Mutations in an antibody Fv modelled against an antibiotic biosynthesis monooxygenase

The target was an antibiotic biosynthesis monooxygenase from Solirubrobacterales, possibly a single domain of the protein. Its site combined a helical surface with neighbouring strands and loops, including the amino terminus.

Target sequence: MHELEIIALFTPAEHRAQDVEDVLKAAVTPSRAEPGNVAYAVRRLAGTPTRYAVLERWADDEAFAAHGQTPHIRRLLDRADELLTGPPELLHFAAGEVA

Starting Fv: VH: QVQLPESGPRLVKPSETLSLTCSVSGELLGVLIFLWTWIRQHPGKGLEWIGNIFASGGAYYSPSLKTRLTISIDTSKNQFYLRLNSATAADTAVYYCARSTVSPSLLLLGTFYMDVWGQGTTVTVSS VL: DIVMTQSPLSLPVTPGEPASISCRSSQSLRVIFNFNSLDWYLQKPGQSPQLLIYLASERASGVPDRFSGSGSGTYFTLKISRVEAEDVGVYYCMQSLELPYTFGQGTKVEIK

Predicted starting complex, target first:
């Protein structure tokens, strides 16, 4: 099994950055408790406009897919139209390091 | 480019196990997030989703078949499998394997669509 | 389970004329923003199904632009602006919002 390493980028709608930060924070503890979570952290990108990255590592593809169906992620996505300018952008890395 | 030929016995006796193999060519099963999917079509009828499986082995089944159905995967052989126990005449159908995908940015949404299909194999359950 | 209902079930067409097929779901298929978990497949005679439209309105690779999808929530439409003889077959809508994934009954398009 290959671990999945993912960066999820969240771009707040105008004047909604604090609300986005709050909903992302609320998902941290429950996400870290999920079966197959290896790492889960929220970071703010430097610069303007404000953006957030969720840095994730999951044991396998099923664990990440199940994460998307959890109540804590569903609550976040239910507010996406209100809080974000578009769907979260996900960067999914190929196995192994290039260098 | 990607091909998904189905194989297995075309005739199955009632109460025996229906077993099919889908062989994947043109890509490795364990590299990207895809769902490997089984669909069937009864004679003269529409399409029925019966189950899917992740490369990691997590499988999901139609509730109507769940008690009899096993889907498994062998990424070293680029194959995934269908086993349907206790076959009856009602299981007579064309069986398709398919690849289900979603763009990476929509993966959290859990919405997959079947972008590549096998050619289908007819299985008859009869005495 | 989400029930998918297609109309019409049989659609005789004349080549060169437009065609329209509708699909209704028993609950909203809206996912996020304007994305809806509704796909369209075509099964030509003697062939396996092929993807035409995904996310209600996105054409799959290689699908001619005479095919278009629209709609949201519980009502969706597939349109063919000018039917060609190669467009005959059975068209299925499918929802992928929640398990089990479910198909409409199919719409048989045939030359009259």

All structures and effects described here were computed, and none was confirmed by experiment. Residues are numbered sequentially along each chain. Antibody residues carry the prefix VH or VL, and unprefixed residues belong to the target.

In the starting model, CDR-H2 lay against D60, D61, E62 and A65, while VH I33 of CDR-H1 rested on the strand residues L4 and H92. Leucines of CDR-H3 covered the helical residues F64 and L77, and CDR-L1 met the stretch from A80 to P87. Each mutant was built on, and compared with, the best design so far, termed the incumbent.

The VH G58D mutant was predicted to bind far worse and was dropped. The glycine, in CDR-H2, had formed a backbone hydrogen bond to E62, whereas the mutant could not be placed reliably on the target. Aspartate probably brought an unwelcome negative charge close to D60 and E62, although it may also have strained a backbone shape that suited glycine.

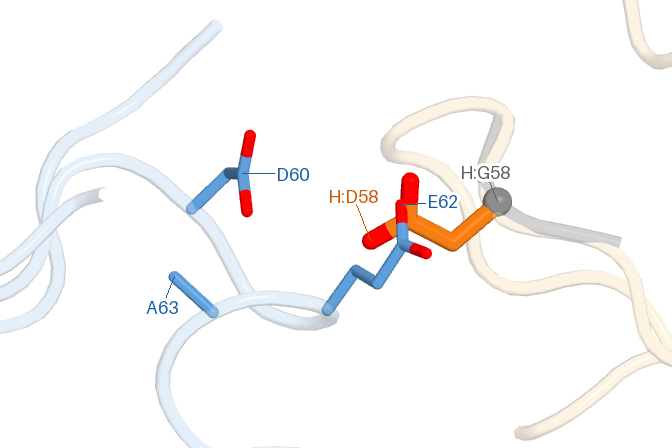
VH G58D laid onto the earlier pose near D60, E62 and A63, with the old side chain in gray, the new one in orange and target residues in blue. Only one of the repeated predictions is pictured each time, with dashes for its possible hydrogen bonds; the description keeps to bonds found in a majority of the models.

VL F33Y rendered the Fv far less potent in predicted binding. This CDR-L1 phenylalanine had packed against A80, D81, L84, T85, G86 and P87, and its backbone had hydrogen-bonded to D81. With tyrosine, no dependable binding arrangement emerged. The closely surrounded ring may have had no room for a hydroxyl, or no partner to offset the cost of burying one.

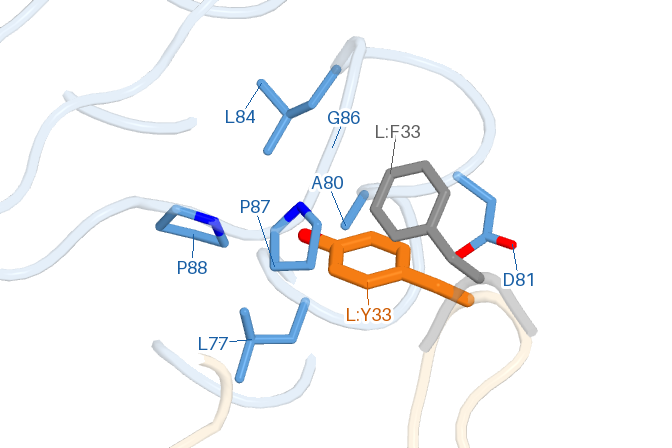
VL F33Y laid onto the earlier pose, among target residues including A80, D81, L84, G86 and P87.

Predicted affinity after VH I33V was essentially unchanged, and the starting design remained the incumbent. Isoleucine had contacted L4 and H92; valine kept H92 and exchanged L4 for D61, while VL I32 lost its contact with A80. This position apparently tolerated a branched hydrophobic side chain one carbon smaller.

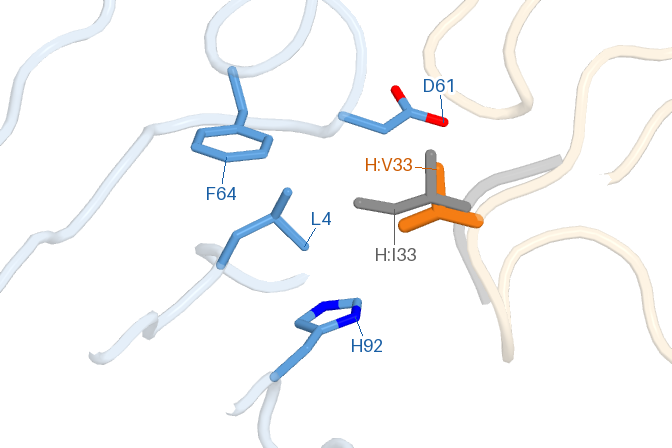
VH I33V with L4, D61, F64 and H92.

The VH L32Y mutant was predicted to bind better and became the incumbent. The CDR-H1 leucine had made no persistent contact with the target, and tyrosine only grazed H92. So marginal a contact did not readily explain the gain, which may have arisen indirectly through the loop.

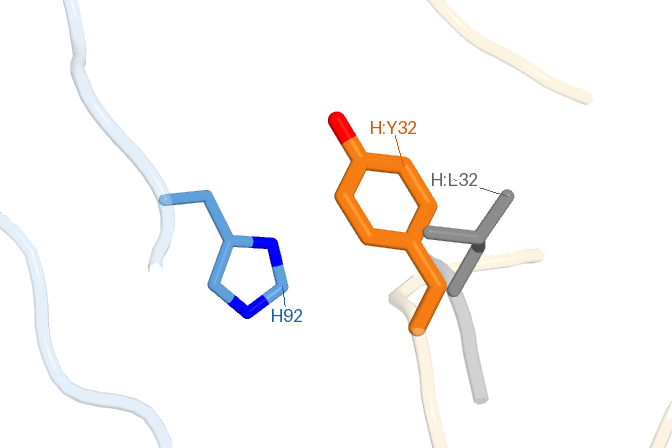
VH L32Y beside H92.

Together, VH F54Y and VH P104N left the Fv neither more nor less potent in predicted binding, and the pair was not retained. Tyrosine in CDR-H2 lay on D61, E62 and A65 as phenylalanine had, and asparagine in CDR-H3 brushed L90 as proline had. Three contacts of the incumbent disappeared: VH S56 with M1, VH L106 with P87, and a hydrogen bond from VH Y60 to E62. The separate effects of the two mutations could not be read from this mutant.

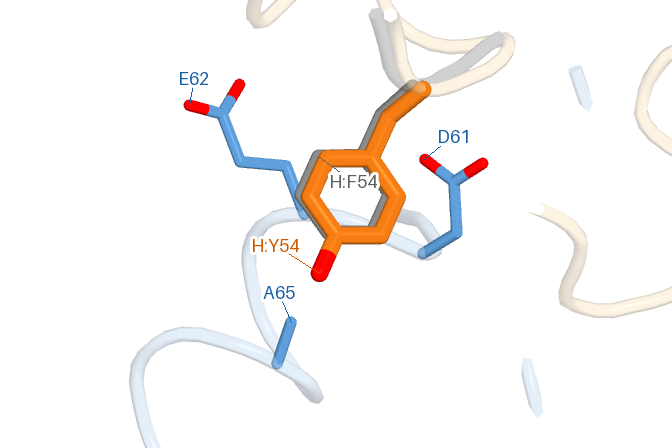
VH F54Y in the double mutant, with D61, E62 and A65.

Predicted affinity after VL R30E was sharply reduced. The CDR-L1 arginine had formed a salt bridge with D81, and the glutamate mutant yielded no trustworthy complex. Reversing the charge presumably replaced attraction with repulsion at the same target residue that bonded to the backbone of VL F33.

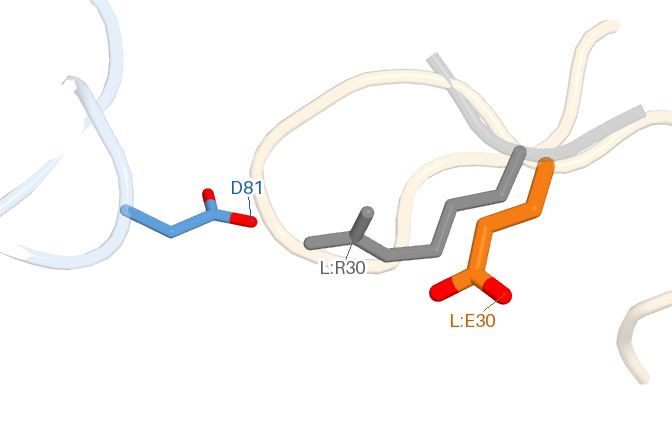
VL R30E and D81.

The single VH F54Y mutant showed neither gain nor loss in predicted binding and was set aside. The ring again contacted D61, E62 and A65, while VH S56 lost M1. Despite the nearby carboxylates, the added hydroxyl acquired no hydrogen bond to the target, which may explain why it offered nothing.

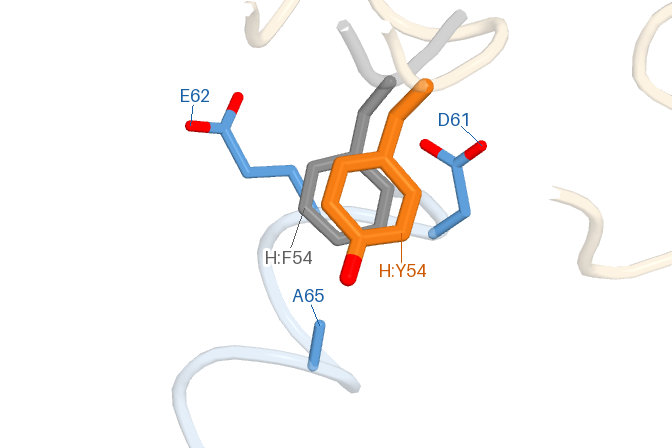
VH F54Y as a single mutation, with D61, E62 and A65.

Combining VH F54Y with VL E58N made the Fv less potent in predicted binding. The tyrosine kept the usual three partners, and VL position 58, in CDR-L2, had no lasting target contact as either residue. The hydrogen bond from VH Y60 to E62 was lost, as was the packing of VH L106 and VL I32 on P87. Because VH F54Y alone had been neutral in this incumbent, the decline pointed to an indirect effect of VL E58N or of the combination.

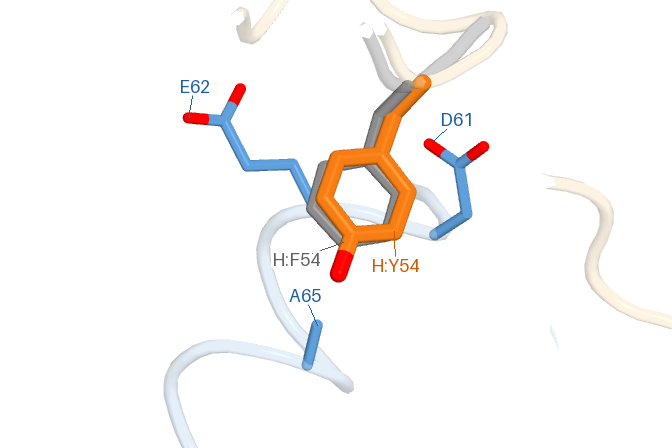
VH F54Y in the mutant also carrying VL E58N, with D61, E62 and A65.

Predicted affinity after VH Y32T was about the same, so tyrosine stayed. Threonine gave up the faint contact with H92, and elsewhere the backbone of VH L109 gained a hydrogen bond to Q69. Since a small polar residue served as well as tyrosine, the earlier advantage over leucine probably did not depend on an aromatic ring touching the target.

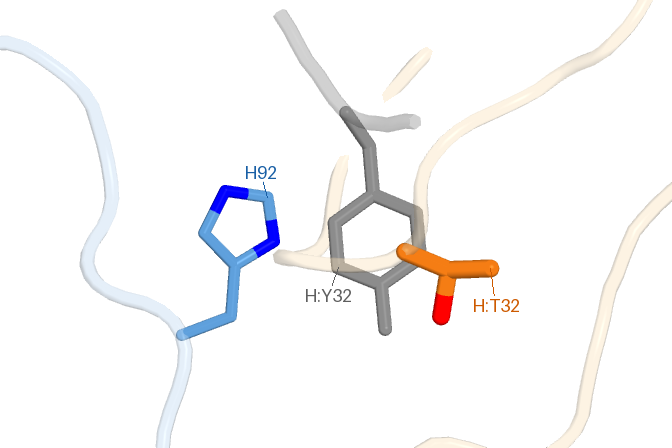
VH Y32T near H92, with the old binder laid onto the new pose.

The double mutant VH L109A with VL S37A was predicted to bind better and replaced the incumbent. In CDR-H3, the leucine had packed on L77, whereas alanine made a backbone hydrogen bond to Q69. VL position 37, in CDR-L1, had no stable target contact before or after. VL I32 now reached L77 and VH S105 packed on P87, while the bond from VH G58 to E62 and the contact of VH L106 with P87 vanished. A smaller side chain may have let the two loops settle differently, but neither mutation was tested alone, so the gain belonged to the pair.

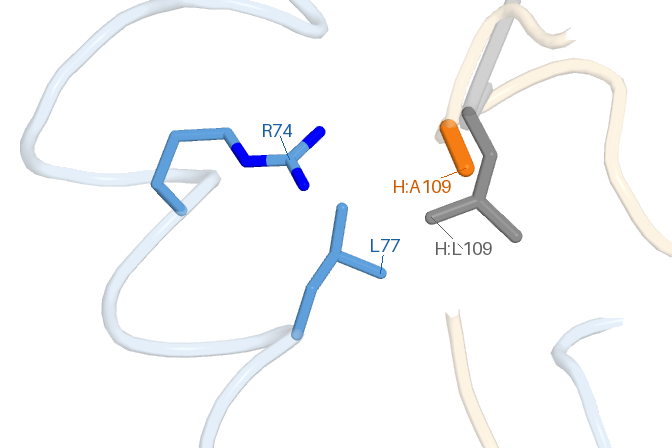
VH L109A in the double mutant, with R74 and L77.

VH G30M left predicted binding potency much as it was and was not carried forward. The CDR-H1 glycine had lacked a consistent target contact, and methionine packed against M1. A chain terminus is often mobile, so this added contact may have been worth little.

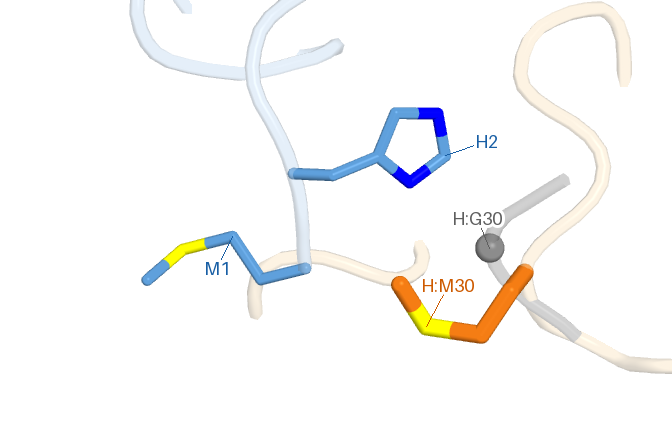
VH G30M with M1 and H2.

Predicted affinity after VH G30L was likewise unchanged, and glycine was kept. Leucine only skimmed M1. VH Y32 gained packing on L4, while VH I33 lost L4, D61 and F64. Neither hydrophobic replacement at this position therefore brought a net benefit.

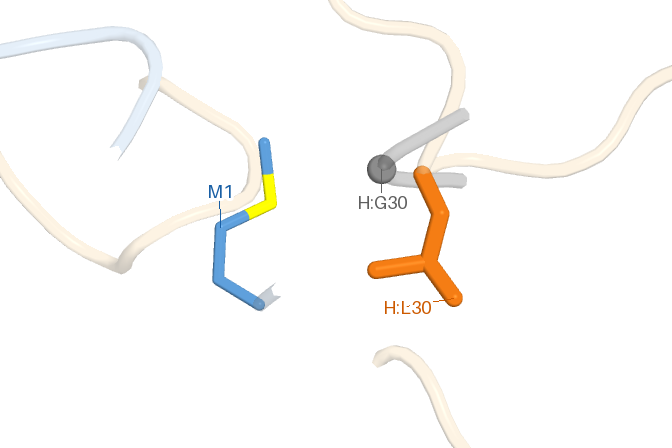
VH G30L beside M1.

The VH P104N mutant was predicted to bind better and became the incumbent. Proline had made only glancing contact with P88 in the preceding design; asparagine packed on L90 and hydrogen-bonded to its backbone. An amide side chain can pair with exposed backbone groups of a strand, which proline cannot, and this plausibly accounted for the gain. The bond had been absent when the same mutation accompanied VH F54Y in an earlier incumbent, suggesting that it depended on the surrounding sequence.

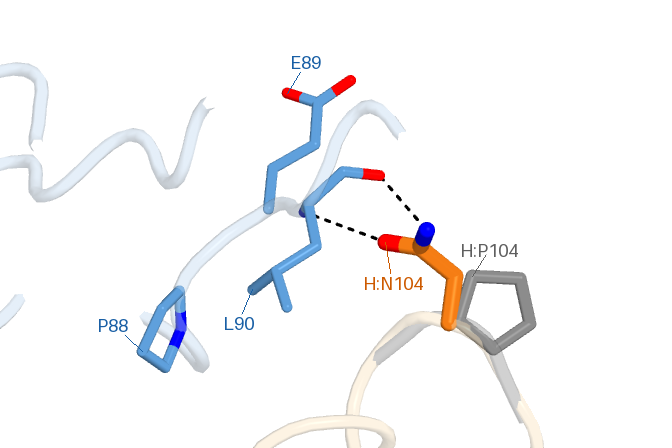
VH P104N with P88, E89 and L90.

Introduced into this incumbent, VH F54Y rendered the Fv less potent in predicted binding and was rejected. The ring still lay against D61, E62 and A65, so the contacts did not explain the loss. A mutation that had been neutral in one background was thus unfavorable in another.

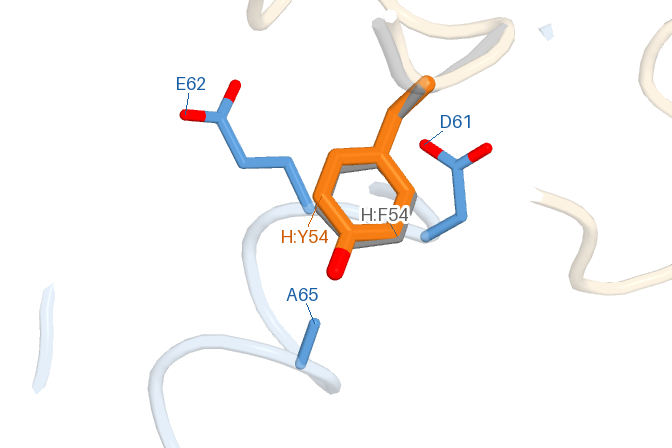
VH F54Y in the VH P104N background, with D61, E62 and A65.

Predicted affinity after VH S100A was reduced, and serine was retained. Neither residue held a contact with the target. The hydroxyl may have supported CDR-H3 from within, but the interface contacts offered no explanation.

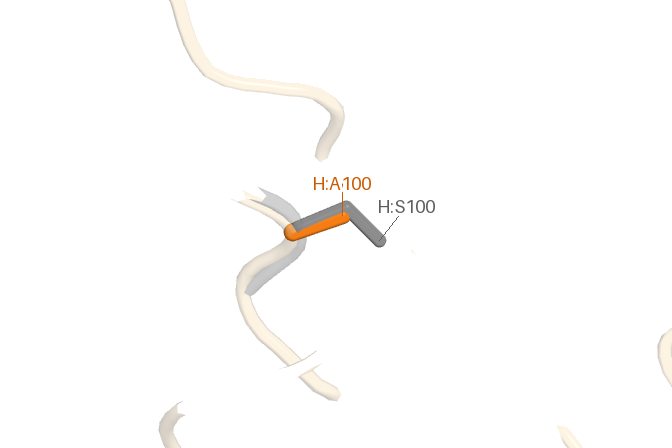
VH S100A, with no target residue close enough to be drawn.

The best design overall carried VH L32Y, VH P104N, VH L109A and VL S37A. It was predicted to bind far better than the starting Fv, and its interface was modelled with confidence.

Final Fv: VH: QVQLPESGPRLVKPSETLSLTCSVSGELLGVYIFLWTWIRQHPGKGLEWIGNIFASGGAYYSPSLKTRLTISIDTSKNQFYLRLNSATAADTAVYYCARSTVSNSLLLAGTFYMDVWGQGTTVTVSS VL: DIVMTQSPLSLPVTPGEPASISCRSSQSLRVIFNFNALDWYLQKPGQSPQLLIYLASERASGVPDRFSGSGSGTYFTLKISRVEAEDVGVYYCMQSLELPYTFGQGTKVEIK

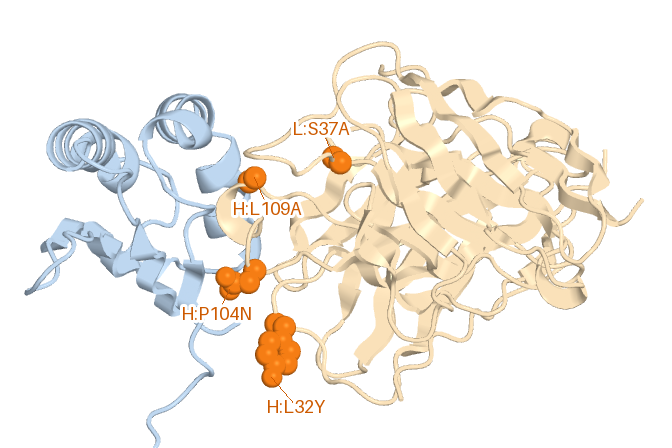
The whole final complex, with the target in pale blue, the Fv in pale orange and side chains that differ from the start as orange spheres.

Taken together, the predictions favored a positive side chain at VL 30 opposite D81 and phenylalanine at VL 33 against A80, D81 and L84 to P87, flanked by hydrophobic VL I32 and VL F35. At the acidic patch, they favored glycine at VH 58 and phenylalanine at VH 54, with VH A55 and VH S56 bonding to D61 and VH Y60 to E62. VH 33 accepted isoleucine or valine near H92, and VH 32 accepted tyrosine or threonine. In CDR-H3, the preferred arrangement had VH L107 and VH L108 on F64 and L90, asparagine at VH 104 bonding to the L90 backbone, and alanine at VH 109, accompanied by VL A37, making backbone bonds to Q69 and R74.

The predictions argued most strongly against acidic residues at VH 58 or VL 30 and tyrosine at VL 33. They also disfavored alanine at VH 100 and, depending on background, tyrosine at VH 54, alone or with VL E58N. Hydrophobic side chains reaching from VH 30 toward M1 brought no predicted advantage.